# Designing a minibinder against a thioredoxin

How can one small protein grip a surface that mixes hydrophobic side chains, charges and the exposed edge of a β-strand? This site on a Eubacteriales thioredoxin poses that problem to a 64-residue minibinder. All structures and binding effects here come from prediction, not experiment.

Target sequence: MAELKITKNNFEAEVVRSELPVLLDFWAPWCAPCRMLSPVVEQIAGEYEGKAKVGKVNVDEEQELAAAFGVSSIPMVVVVKAGKVQAASVGFQPKAQLAAMLEKEI

Starting binder: MLKLIFYVILKGYLVMLFEEDGVVLRHRVPVSEIENFDNSYEDVLEYFREHREEFREKIRKALQ

Backbone model:
Amino acid sequence: MAELKITKNNFEAEVVRSELPVLLDFWAPWCAPCRMLSPVVEQIAGEYEGKAKVGKVNVDEEQELAAAFGVSSIPMVVVVKAGKVQAASVGFQPKAQLAAMLEKEI
Amino acid sequence: MLKLIFYVILKGYLVMLFEEDGVVLRHRVPVSEIENFDNSYEDVLEYFREHREEFREKIRKALQ
Repeated sequence: MAELKITKNNFEAEVVRSELPVLLDFWAPWCAPCRMLSPVVEQIAGEYEGKAKVGKVNVDEEQELAAAFGVSSIPMVVVVKAGKVQAASVGFQPKAQLAAMLEKEI
Repeated sequence: MLKLIFYVILKGYLVMLFEEDGVVLRHRVPVSEIENFDNSYEDVLEYFREHREEFREKIRKALQ
């Protein structure tokens, strides 16, 4: 399963109402650390297929979503379960740390 | 007409994005200020419905 593109128009259906925990990656094309994190997030999406969802939010395109989450620095990763943010990290993090955040909600 | 686009519960706040007639606004409220709120989807919809006139007024002011 591929990573989901999350927008303000599909956020409720794909994230809030998701039966699985959702890892969200807030990123932008101009952000070099975000581009370095992207393959790590992609690996997590593949490894957790069926157990969790992985979505990406482009902050240049989704300013309202970024504002709602209080995003001030990218990359930022959050884990959402049952409409509530359970965990967040800012800056590049290794795969093991991001996976551990997600594992706590499975 | 008045539509809730999405919500999320974050750091003790209910954060909502809503829209009417192409105007999009954000509202945040401490969950502790909402009576009988247990963070359910149904409670969020009830809160939104109960405050719809307040939200419509905010949209009217934004159009000015």

Each step makes substitutions in the template, the best design so far. Residues belong to the binder unless marked as the target's.

## Step 1

Problem: What does the loop substitution K11R do?

Solution: It is expected to make little difference, so the template stays. Both side chains are positive, and neither touches the target consistently.

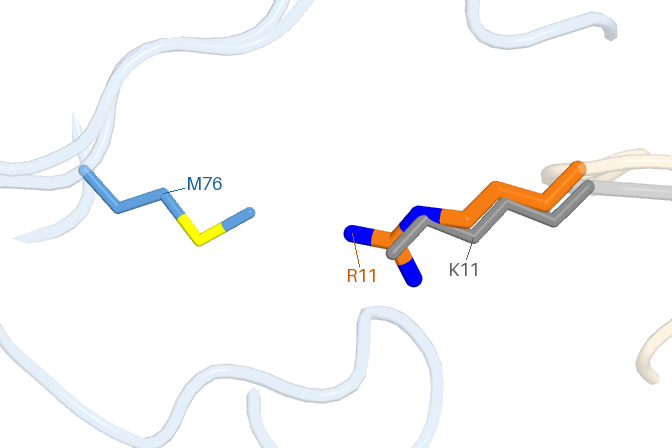
K11R near target M76, with the old side chain gray, the new one orange and target residues blue. These views use one predicted model apiece and draw its polar contacts as dashes; only those that persist from model to model count as bonds in the text.

## Step 2

Problem: How does L10I, in the first strand, fare?

Solution: It ranks far higher and becomes the template. Like leucine, isoleucine rests against target F69 and V85, but its β-branched shape may suit the strand better. Elsewhere, R26 gains a salt bridge to target E64.

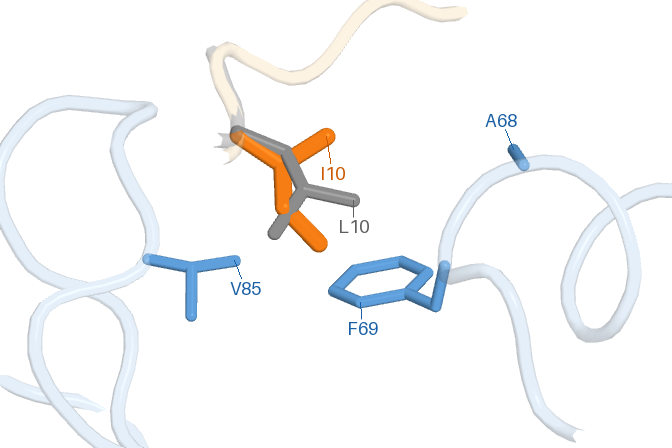
L10I beside target A68, F69 and V85.

## Step 3

Problem: What follows from V8I/L17K?

Solution: The pair is expected to hurt greatly and is dropped. V8 nestles against target F11 and F69, and L17 against target E64, but the variant cannot be placed reliably. Extra bulk at 8 or a charge at 17 could be responsible.

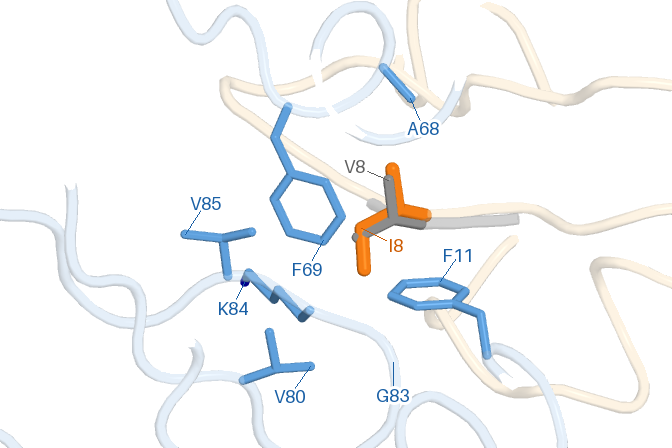
V8I with target F11, F69 and V85.

## Step 4

Problem: How does R26N/Y41F compare?

Solution: It ranks far lower, with no dependable binding pose, and the template stands. Asparagine cannot reproduce R26's salt bridge to target E64, and phenylalanine lacks the hydroxyl for Y41's hydrogen bond to target E12. Either loss could matter.

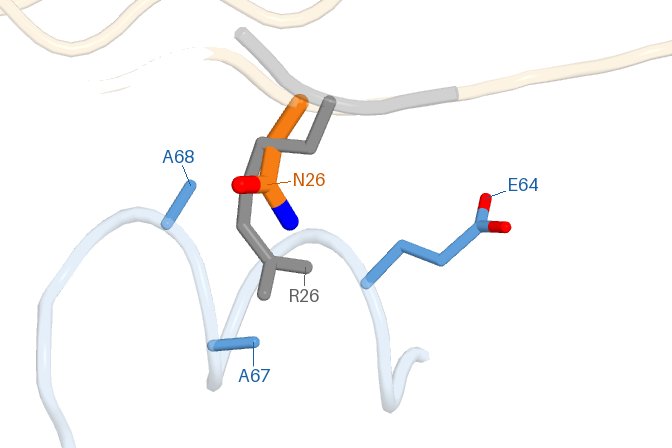
R26N near target E64, A67 and A68.

## Step 5

Problem: What is the effect of F6I/L17Y?

Solution: This variant is expected to be a much weaker binder and is discarded. Its placement is uncertain. The template's F6 ring sits among target K8, F11, L65 and A68. Isoleucine may fill that space poorly, or tyrosine at 17 may crowd target E64.

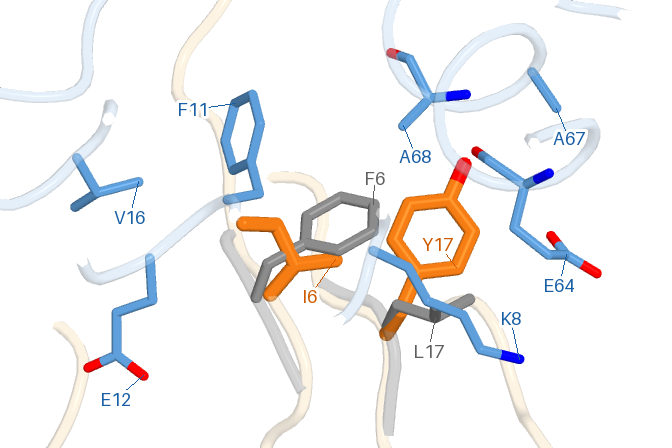
F6I/L17Y overlaid on the template's pose, near target K8, F11, E64 and A68.

## Step 6

Problem: Where does K11R/R26L rank?

Solution: It ranks higher, and both substitutions carry forward. R11 now hydrogen-bonds to the backbone of target F69. L26 gives up the salt bridge but stays against target A67 and A68, whose methyl groups plausibly suit leucine. F6 also reaches target E64. K11R alone was neutral on an earlier template, which hints at a role for L26 without isolating it.

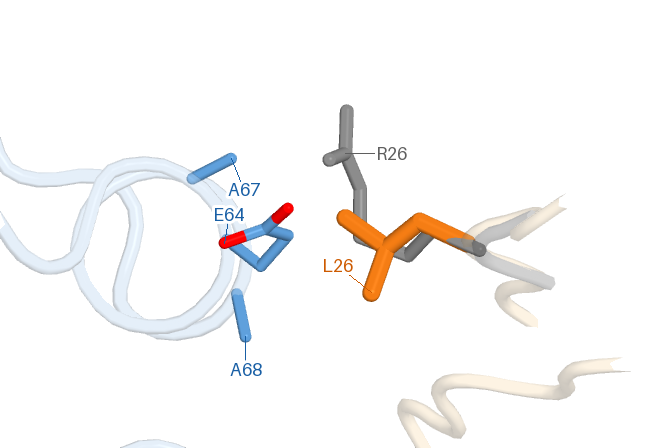
R26L beside target E64, A67 and A68.

## Step 7

Problem: What does F6W/V15P do?

Solution: It is expected to hurt, so the template stays. Tryptophan keeps F6's partners and adds target E12, P15 still touches target A68, and L17 reaches target K8. However, I5 leaves target K8, Y41 no longer rests on target E12, and R11 loses its hydrogen bond. The larger ring may shift the binder, or proline may distort the second strand.

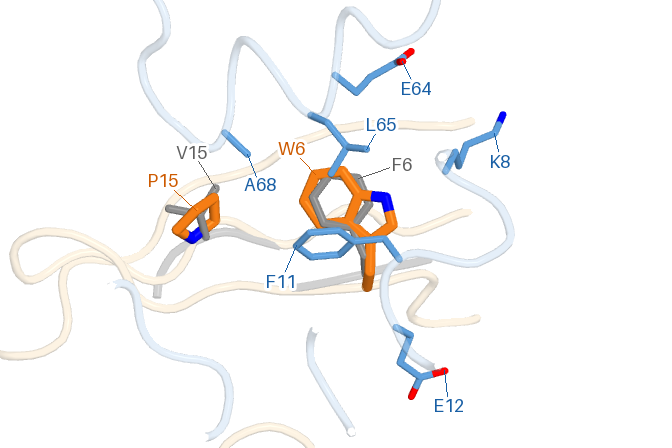
F6W/V15P with target K8, F11, E12, L65 and A68.

## Step 8

Problem: How does I5E, in the first strand, fare?

Solution: It ranks lower and is set aside. I5 lies against target K8, whereas glutamate only grazes target K8, N9 and E12. Nonpolar contact with the lysine's carbon chain seems worth more here than an opposite charge.

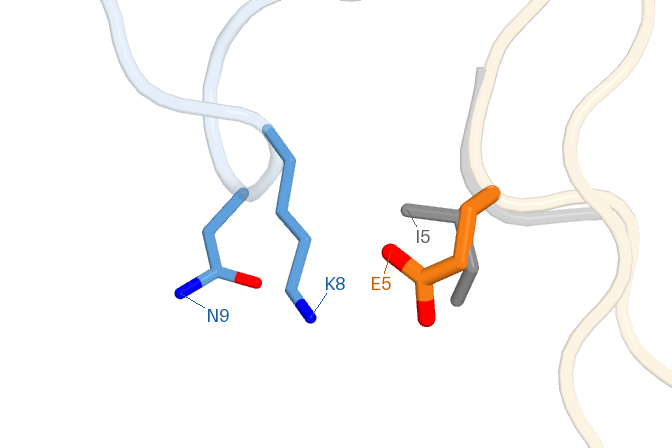
I5E near target K8 and N9.

## Step 9

Problem: What follows from F6Y/V24A?

Solution: The variant ranks far lower, has no reliable pose and is dropped. V24 only brushes target E64, so suspicion falls on the hydroxyl added to F6's largely nonpolar surroundings. Alanine could also weaken the binder's third strand.

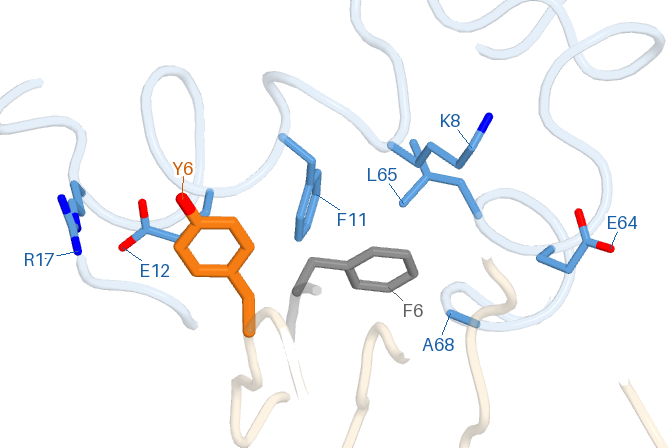
F6Y among target K8, F11, L65 and A68.

## Step 10

Problem: How does F6Y/R11Y compare?

Solution: It is expected to be a far weaker binder, leaving the template unchanged. No trustworthy pose emerges. The hydroxyl at 6 is again suspect, but the arginine that bonds to target F69's backbone is also gone.

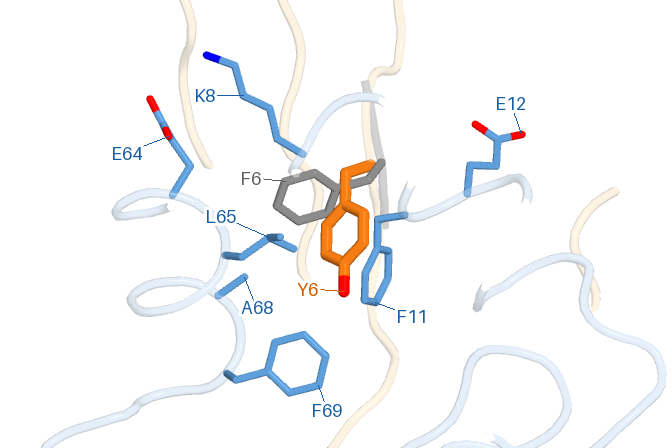
F6Y overlaid on the template's pose, near target F11, L65, A68 and F69.

## Step 11

Problem: What is the effect of R28V, in the third strand?

Solution: It is expected to hurt severely and is not kept. R28 hydrogen-bonds to the backbone of target A67, which valine's short, nonpolar side chain cannot do. This substitution alone leaves the pose uncertain, suggesting that the arginine is an anchor.

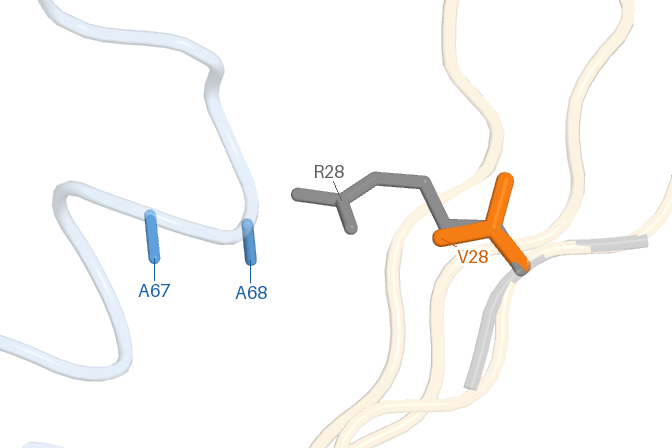
R28V overlaid on the template's pose, beside target A67 and A68.

## Step 12

Problem: Where does Y13E/E20G, in the second strand, rank?

Solution: It ranks higher and becomes the template. Neither position touches the target steadily before or after, and F6 loses its contact with target E64. The contacts do not explain this gain.

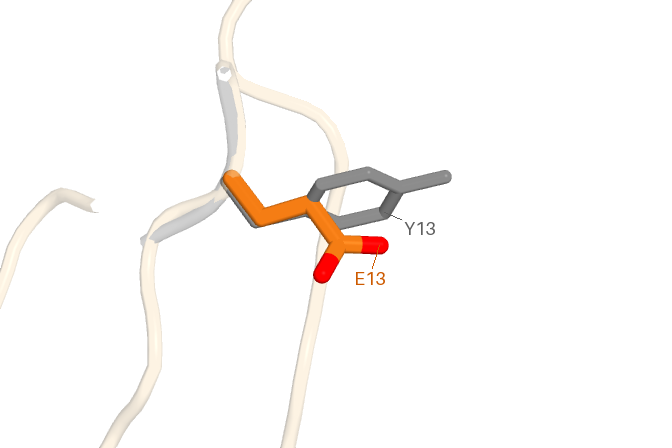
Y13E, with no target residue close enough to draw.

## Step 13

Problem: What does I10M do?

Solution: It is expected to hurt, so isoleucine stays. Methionine still meets target F69 and V85, but neighboring R11 loses its bond to target F69's backbone. As in step 2, β-branching may hold this end of the strand in a better position.

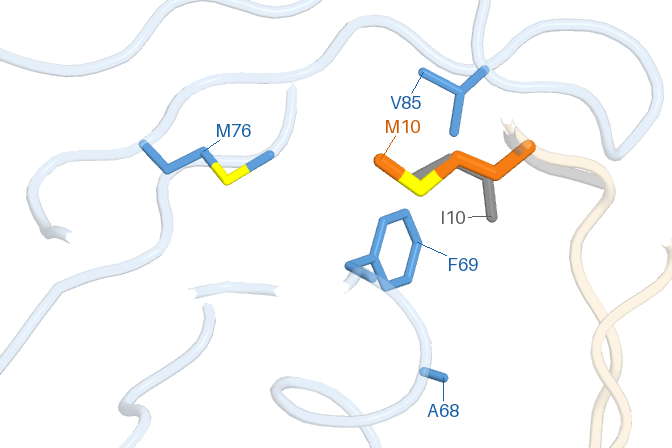
I10M with target A68, F69, M76 and V85.

## Step 14

Problem: How does R52E, in the binder's helix, fare?

Solution: It ranks about level with the template, which is retained. Neither residue makes lasting contact with the target, probably explaining why the charge reversal matters little.

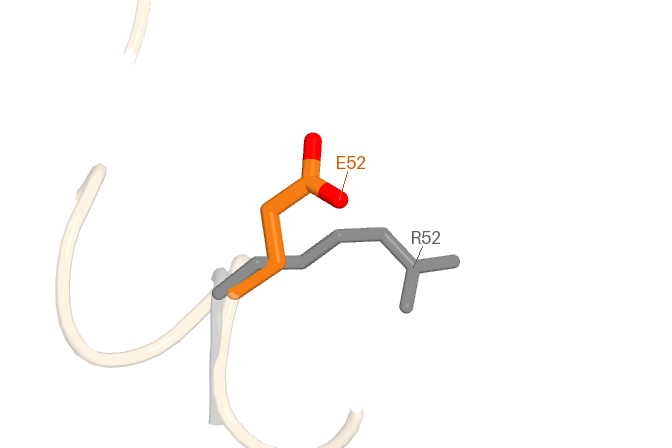
R52E, with no target residue within drawing range.

## Step 15

Problem: What follows from I9D/Y41Q?

Solution: The pair ranks far lower, cannot be placed with confidence and is discarded. I9 pairs its backbone with target G83 and V85 and leans on target K84. Y41 touches and hydrogen-bonds to target E12 and R17. Aspartate is a poor strand former and glutamine lacks the ring, so either could disrupt the interface.

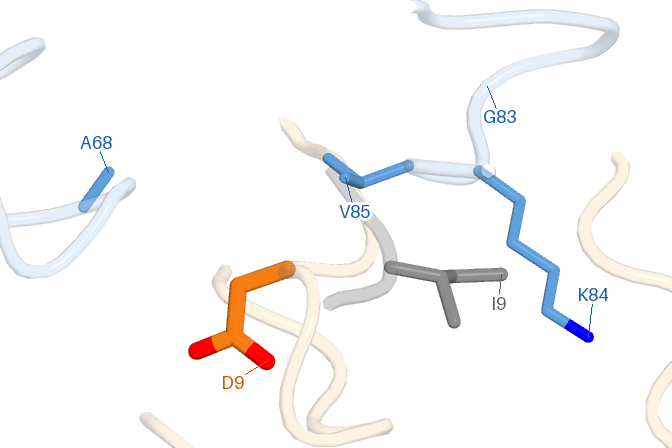
I9D overlaid on the template's pose, beside target G83, K84 and V85.

## Step 16

Problem: What is the effect of the loop substitution N39E?

Solution: It is expected to help and is carried forward. Asparagine only skims target A82 and K84, while the longer, negative glutamate settles against target K84 and forms a salt bridge. That apparently outweighs Y41's lost hydrogen bond to target R17.

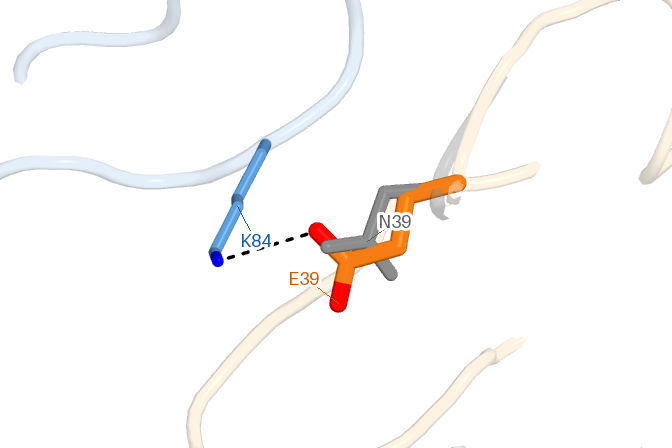
N39E beside target K84.

## Step 17

Problem: How does F6Y/L26Y compare?

Solution: It ranks far lower, with no credible pose, and the template stays. Tyrosine at 26 may be too bulky against target A67 and A68. Every variant with F6Y fares badly, which implicates its hydroxyl, although it is never tested alone.

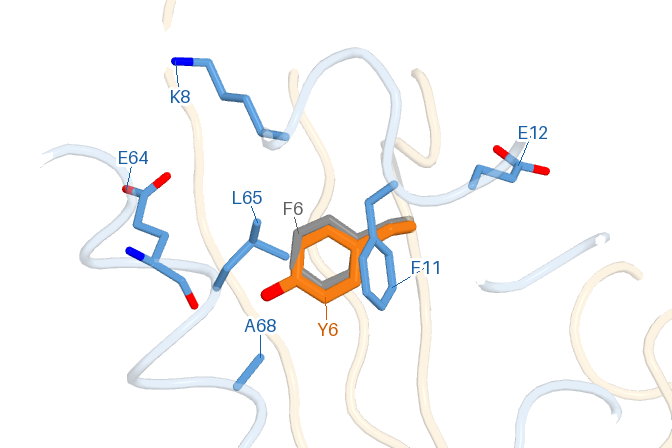
F6Y among target K8, F11, E64, L65 and A68.

## What the target wants

The best design comes from step 16 and carries L10I/K11R/Y13E/E20G/R26L/N39E. It is expected to be a much stronger binder than the start, and its interface is predicted with confidence.

Final binder: MLKLIFYVIIRGELVMLFEGDGVVLLHRVPVSEIENFDESYEDVLEYFREHREEFREKIRKALQ

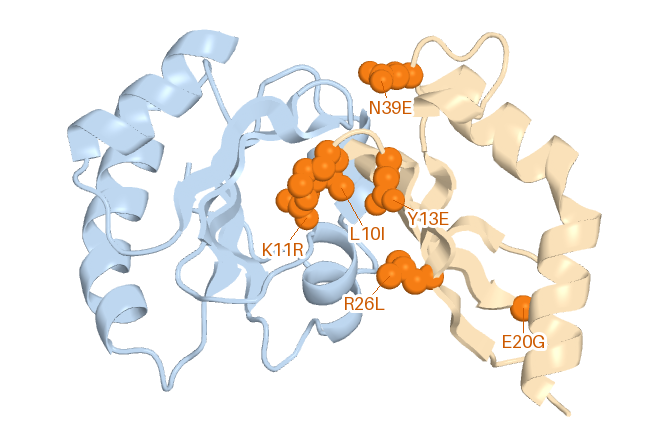
The final complex, with the target pale blue, the binder pale orange and side chains that differ from the start as orange spheres.

The predictions favor a hydrophobic first strand whose backbone pairs with target G83 and V85 at I9. I5 rests on target K8, F6 among target K8, F11, L65 and A68, and V8 on target F11 and F69. Against target F69 and V85, isoleucine at 10 outranks both leucine and methionine.

Around this core, they favor R28 bonding to target A67's backbone and E39 pairing with target K84. R11 at target F69's backbone, L26 over target A67 and A68, and Y41 at target E12 also belong to the best interface, though their individual contributions are unresolved.

The clearest things to avoid are glutamate at 5 and valine at 28. Replacing F6, V8, I9, V15, L17 or Y41 also looks risky, but that evidence comes only from paired substitutions.